Shaping an antibody against a Fis-like protein

A glycine in the target's C-terminal tail offers a binder nothing but backbone to hold. It lies at one edge of a largely helical site on a putative Fis-like DNA-binding protein from Xanthomonadaceae.

Target: MRRYLRDLDGCDADDVYEIVLREMEIPLFVEVLNHCEGNQSRAAAMLGIHRATLRKKLKEYGISA

Starting antibody Fv: VH: EVQLVQSGAEVKKPGASVKVSCKASGYTFIKYAIHWVRQAPGQGLEWIGYISPLFGTITYRRKFQGRVTMTADTSTSTVYMELSSLRSEDTAVYYCARAGKGGPGYFYFDYWGQGTLVTVSS VL: DVQVTQSPSSLSASVGDRVTITCRSSQSKNSYVKQLWLSWYLHKPGKAPQLLIYEASKRASGVPDRFSGSGSGTDFTLTISSLQPEDFATYYCQQYDSSTWTFGQGTKVEIK

Predicted structure:
Amino acid sequence: MRRYLRDLDGCDADDVYEIVLREMEIPLFVEVLNHCEGNQSRAAAMLGIHRATLRKKLKEYGISA
Amino acid sequence: EVQLVQSGAEVKKPGASVKVSCKASGYTFIKYAIHWVRQAPGQGLEWIGYISPLFGTITYRRKFQGRVTMTADTSTSTVYMELSSLRSEDTAVYYCARAGKGGPGYFYFDYWGQGTLVTVSS
Amino acid sequence: DVQVTQSPSSLSASVGDRVTITCRSSQSKNSYVKQLWLSWYLHKPGKAPQLLIYEASKRASGVPDRFSGSGSGTDFTLTISSLQPEDFATYYCQQYDSSTWTFGQGTKVEIK
């Protein structure tokens, strides 16, 4: 991460947080949903996030369970 | 405007290596992964692998593991793909393609280079 | 591993016709998750592929609204509502699944 921030000097980098977040969340949500056999309430509990938050992110990421 | 400009056509003999360049412009280079896709004569599109400068991630399709190397030069916004131990079946047009940023865009290719014909012949 | 099959392999149609192309993938690792991670490309000889549809149904910038996509999971459809002369091309679907990008074999659309 520090190397990437250094390489961003003089560049437009205003959405690095969103990019990093999506890169981590998408594979995480797929694996947890498969572990929970598609049960979004179980998956949200396992992830430590609200069920409504998970549902919103899944829709944003093109994931239907 | 986003552009991906590739190096020119190459003619190689079996056993040689080829290194194709893909220079990106019109966007923030490190924010987007670059994929390589090829099309042999009379065949469909075949995914080779990708490099993500932001995460330092490189992934090759298993078929190419050990023969392909991808590198990125952030100072010139250029990606390179080197394919070694060339065979006649490696004759193809090689494309670089940008994966979209964020959301489901990571999973599709929104801009493509013009293609580089690599011919492998005895 | 995931296999992606397009149907038909080729078709002939007249200007103004409604054309439907299907893309079916084998489901392996993500049986409890229906992804929308399928895209459609137009490819003409001597040119680079062009993105038409991403996320199963979203049109890329500058793509005419006669192109539409639908589906989820393993079954996806590209529809051209009124075929135009410039739509003669080979169409590819491409799926992402578990760090793998897989193209269908292509559908050649010929205009009568």

Heavy and light chain residues carry the prefixes H: and L:, target residues have none, and numbering runs sequentially along each chain. All structures and effects here are computed predictions of the interface, not measurements.

1. What do H:P53I and H:F55L in CDR-H2 do together with H:F107L in CDR-H3? Predicted binding hardly changes, so the starting design remains the incumbent, the best so far. H:Leu55 keeps Val20 and Glu23 but loses Ile19 and a backbone hydrogen bond to Tyr4, while H:Leu107 lets go of Ile26. Position H:53 only grazes Tyr4 either way. Gains elsewhere, including a salt bridge from H:Lys31 to Asp12, may compensate.

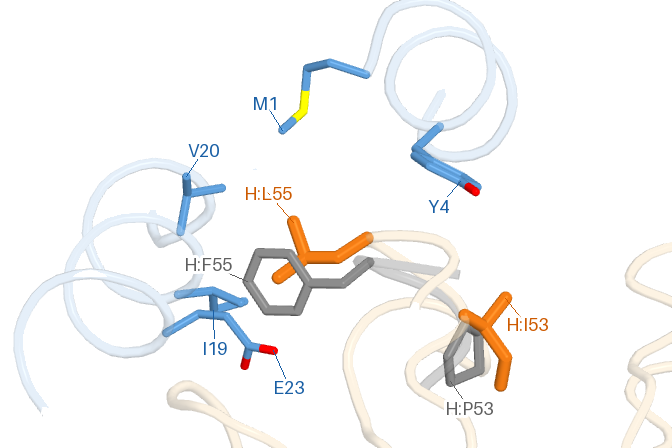
H:F55L and H:P53I near Tyr4, Ile19, Val20 and Glu23, with old side chains gray, new ones orange and target residues blue. Only one of the repeated predictions is pictured each time, with dashes for its possible hydrogen bonds; the discussion ignores those that don't recur across predictions.

2. How does H:L54N in CDR-H2 fare? It is predicted to weaken binding. H:Leu54 rests against Tyr4 and Ile19, with its backbone hydrogen-bonded to Tyr4. Asparagine is similar in size but polar, and probably suits this greasy patch less well, though the mutant cannot be placed reliably.

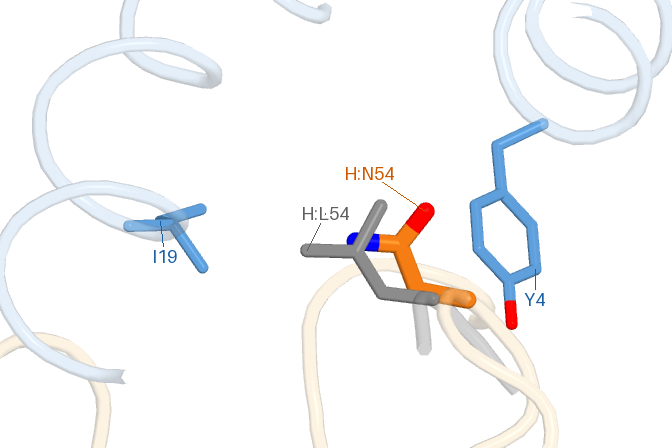
H:L54N beside Tyr4 and Ile19, with the mutant laid onto the earlier pose.

3. What about L:Y32Q in CDR-L1? This mutant is predicted to bind more weakly. L:Tyr32 lies across Asn34 and Glu37, where a helix runs into a loop. A flexible glutamine may not replace the ring's broad face, but its own contacts are too uncertain to describe.

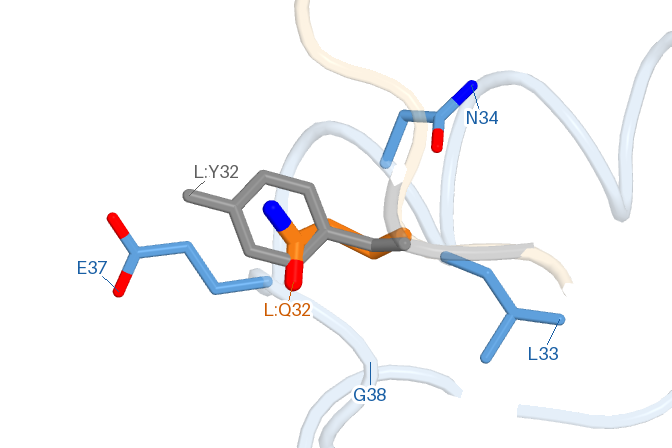
L:Y32Q near Leu33, Asn34, Glu37 and Gly38.

4. What happens when L:L36E puts an acid in CDR-L1? The predicted effect is positive, and the mutant becomes the incumbent. Both residues touch Gly62 and share a backbone-to-backbone hydrogen bond with it, so local contacts do not explain the gain. Farther away, H:Ile30 picks up Asp7, H:Lys31 leaves Ala13, and H:Tyr106 shifts from Glu23 to Arg22.

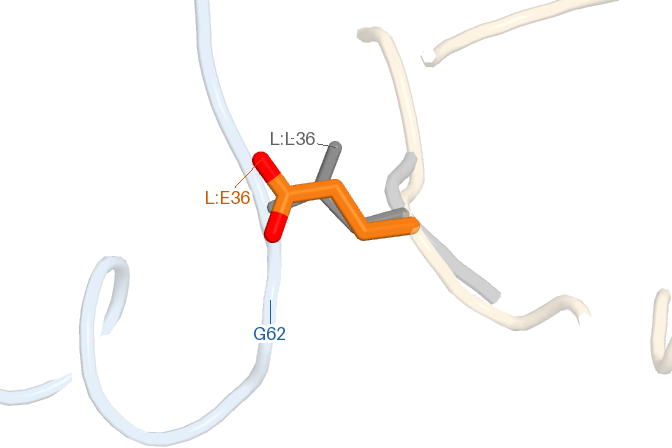
L:L36E beside Gly62.

5. And L:V33S in the same loop? Binding is predicted to weaken. L:Val33 meets Leu33 in a hydrophobic pairing that a small, polar serine would probably lose. No trustworthy pose of the mutant is available to confirm this.

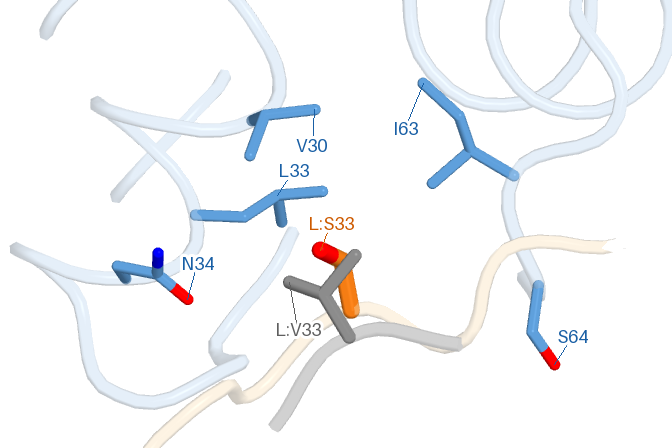
L:V33S among Val30, Leu33, Asn34, Ile63 and Ser64.

6. What does L:S98L in CDR-L3 do? It is predicted to strengthen binding and is carried forward. The serine has no lasting contact with the target, whereas leucine reaches Val30. Covering that nonpolar side chain on the helix is the likely benefit.

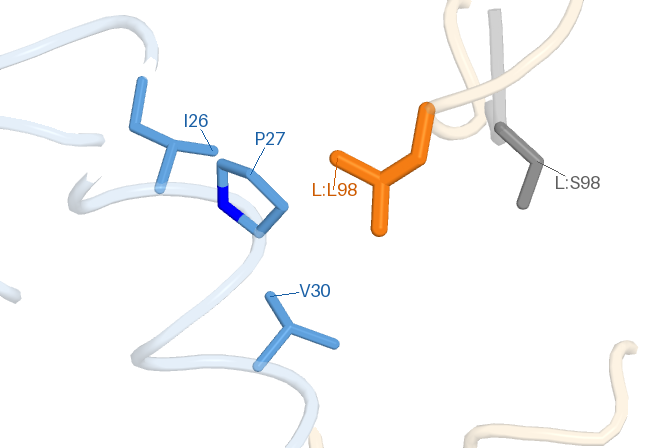
L:S98L near Ile26, Pro27 and Val30.

7. How do H:L54Y, H:G103R and L:K34V, each in a different loop, act together? The predicted effect is negative. H:Tyr54 adds Tyr4 and Val16 to the leucine's contact with Ile19. In CDR-H3, H:Arg103 reaches Glu60 and Tyr61, whereas glycine only skims Ile19 and Glu23. L:Val34 retains the backbone bond to Ser64, but L:Asn30 loses its hydrogen bond to Asn34. The added bulk may disturb the fit, though no single mutation can be blamed.

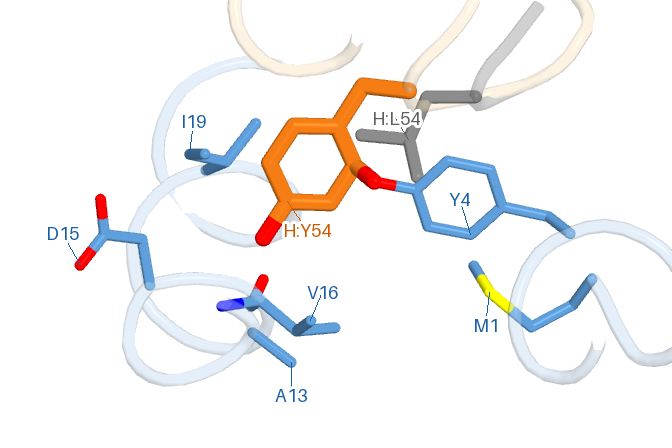
H:L54Y near Tyr4, Val16 and Ile19.

8. What follows from H:K31V in CDR-H1? The mutant is predicted to bind far more weakly. H:Lys31 lies along Ile19 and forms a salt bridge with Asp15. Valine touches Ile19 and Tyr4 but cannot pair with the acid, which is probably the main cost. CDR-H3 contacts with Arg22 and Glu23 also disappear.

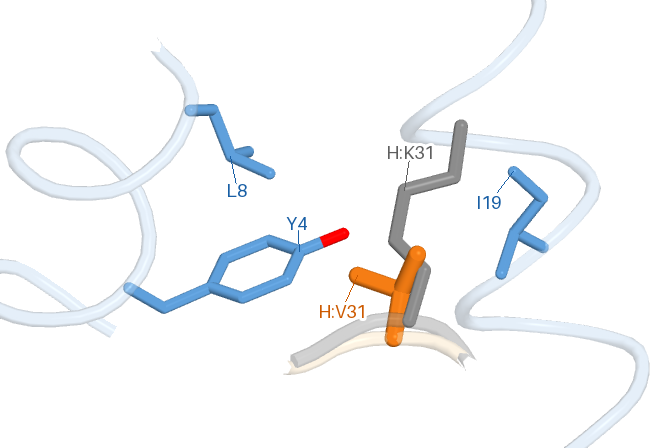
H:K31V near Tyr4, Leu8 and Ile19, with the old binder laid onto the new pose.

9. How does H:L54M compare with the incumbent? The predicted effect is neutral, and leucine stays. Methionine keeps Ile19 and touches Tyr4, while the distant bond from L:Asn30 to Asn34 is lost. Another medium-sized hydrophobic side chain seems to serve equally well here.

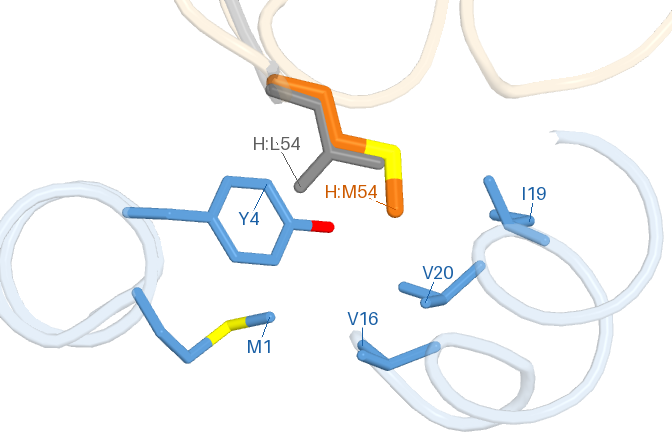
H:L54M near Tyr4, Val16, Ile19 and Val20.

10. What comes of H:Y106W in CDR-H3 with L:N30Y and L:Q35F in CDR-L1? This mutant is predicted to bind more tightly and takes over as incumbent. H:Trp106 keeps Arg22, adds Ile26 and hydrogen-bonds to Glu23, as its ring NH is suited to do. L:Tyr30 trades a hydrogen bond to Asn34 for one to Glu31 and spreads over Val30, Glu31 and Asn34. L:Phe35 settles against Val30, which glutamine only brushes. The rings plausibly cover more of the helix while satisfying its acids, but the credit belongs to the set.

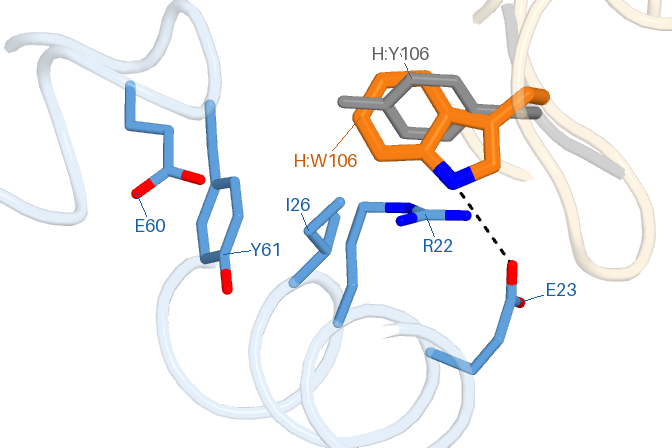
H:Y106W among Arg22, Glu23, Ile26, Glu60 and Tyr61.

11. What if L:E36D shortens the acid in CDR-L1? Predicted binding stays level, and glutamate is retained. Aspartate makes the same contact and backbone bond with Gly62, so side-chain length appears to matter little.

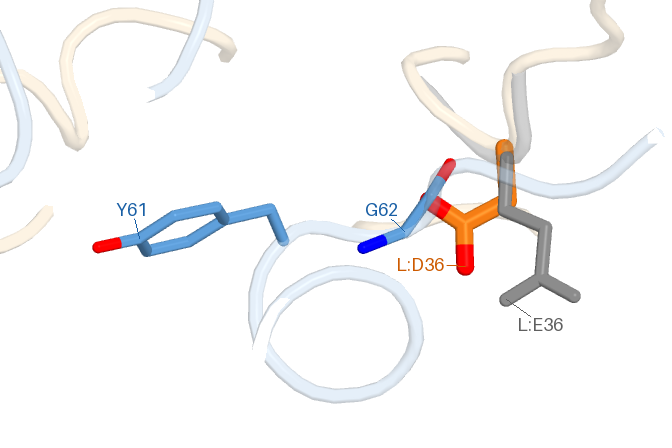
L:E36D beside Tyr61 and Gly62.

12. Where does H:T28K in CDR-H1 lead when joined by L:Y30F and L:E36Y? Little change in binding is predicted, so the incumbent stands. H:Lys28 gives up threonine's contact with Cys11 and its bond to the Asp12 backbone. L:Phe30 loses the bond to Glu31 but covers the same residues, suggesting that the ring matters more than the hydroxyl. L:Tyr36 holds Gly62 as before. New CDR-H2 contacts with Tyr4 and Leu8 may offset the losses.

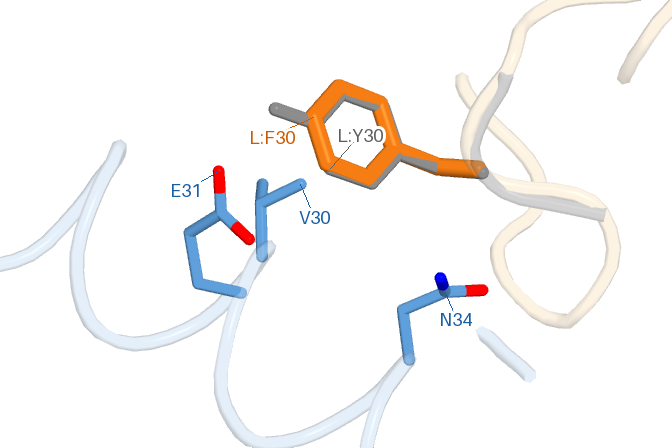
L:Y30F near Val30, Glu31 and Asn34.

13. What is the effect of restoring starting residues with L:Y30N, L:F35N and L:L98S? Together they are predicted to weaken binding greatly. Each outgoing side chain leans on Val30, and none of the small polar replacements does. The bond to Glu31 goes too, and H:Trp106 slips off Ile26. This suggests that light chain coverage of the helix matters as a whole.

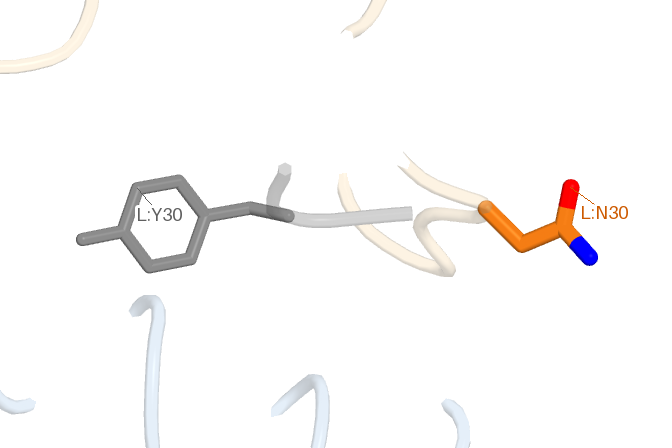
L:Y30N, with the old binder laid onto the new pose and no target residues drawn.

14. What does H:G103I do in CDR-H3? Its predicted effect is negative. Glycine merely skirts Ile19, Arg22 and Glu23, whereas isoleucine presses on Glu18, Leu21, Arg22 and Tyr61, and neighbouring H:Pro104 loses Glu23. The loop may need glycine's small size or flexibility more than extra contact, which would also fit the earlier mutant containing H:G103R.

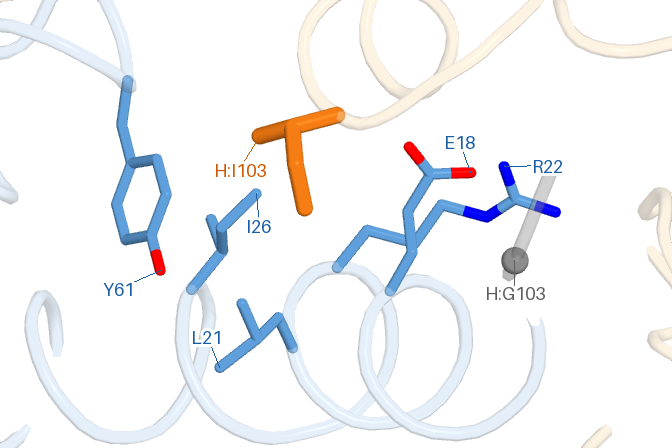
H:G103I near Glu18, Leu21, Arg22 and Tyr61, with the old binder laid onto the new pose.

15. How do L:K34T and L:W37A in CDR-L1 combine with L:L98V? Much weaker binding is predicted. L:Trp37 bridges Ile26 and Ile63 and hydrogen-bonds to the Tyr61 backbone, all of which alanine forfeits. L:Thr34 keeps the backbone bond to Ser64, and L:Val98 keeps Val30 while adding Pro27. The missing tryptophan is therefore the likeliest cause, although it is not tested alone.

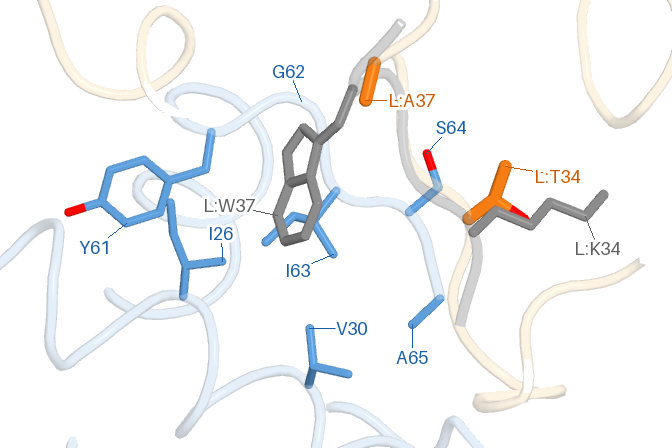
L:K34T and L:W37A near Ile26, Tyr61, Gly62, Ile63 and Ser64.

16. What about H:F55W with L:E36S and L:L98W? The mutant is predicted to bind about as well as the incumbent, which stays. H:Trp55 keeps Val20, adds Tyr4 and hydrogen-bonds to Glu23. L:Trp98 extends from Val30 to Ile26 and Pro27, and L:Ser36 still holds Gly62. Meanwhile H:Trp106 loses Ile26 and H:Pro104 loses Glu23, so the larger rings may simply redistribute contact.

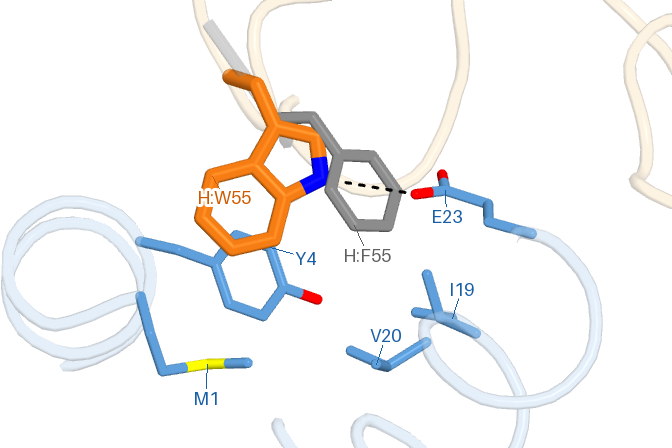
H:F55W near Tyr4, Ile19, Val20 and Glu23.

The best design overall is mutant 10, carrying L:L36E, L:S98L, H:Y106W, L:N30Y and L:Q35F. It is predicted to bind far more tightly than the start, with moderate confidence in the modelled interface.

Final design: VH: EVQLVQSGAEVKKPGASVKVSCKASGYTFIKYAIHWVRQAPGQGLEWIGYISPLFGTITYRRKFQGRVTMTADTSTSTVYMELSSLRSEDTAVYYCARAGKGGPGWFYFDYWGQGTLVTVSS VL: DVQVTQSPSSLSASVGDRVTITCRSSQSKYSYVKFEWLSWYLHKPGKAPQLLIYEASKRASGVPDRFSGSGSGTDFTLTISSLQPEDFATYYCQQYDLSTWTFGQGTKVEIK

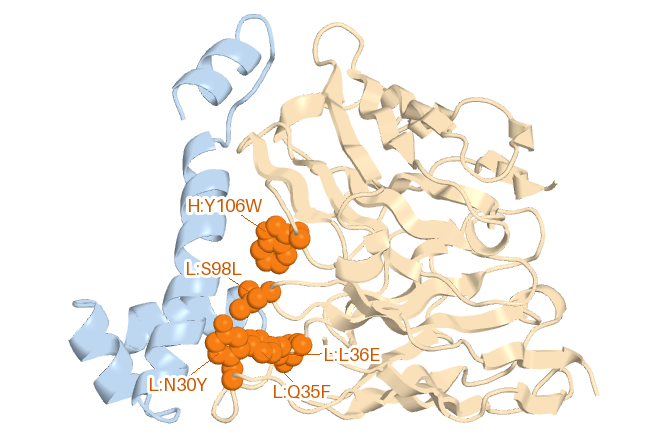
The final complex, with the target pale blue, the binder pale orange and side chains that differ from the start as orange spheres.

What does this target want from a binder? The predictions favor broad nonpolar cover over Ile26 and Val30, with aromatic rings at L:30 and L:35, tryptophans at L:37 and H:106, and a hydrophobic residue such as leucine at L:98. Farther along the helix they favor tyrosine at L:32 and valine at L:33. Across the site, they favor lysine at H:31 to pair with Asp15, leucine or methionine at H:54 against Tyr4 and Ile19, and a hydrophobic residue at H:55 against Val20.

The tail residues Gly62 and Ser64 are held mainly through the backbones of L:36 and L:34, and those bonds survive changes of side chain. Glutamate is predicted to do better than leucine at L:36, but a need for charge is not established. The predictions argue against removing the H:31 salt bridge, placing small or polar residues at the hydrophobic contacts, and adding bulk at H:Gly103.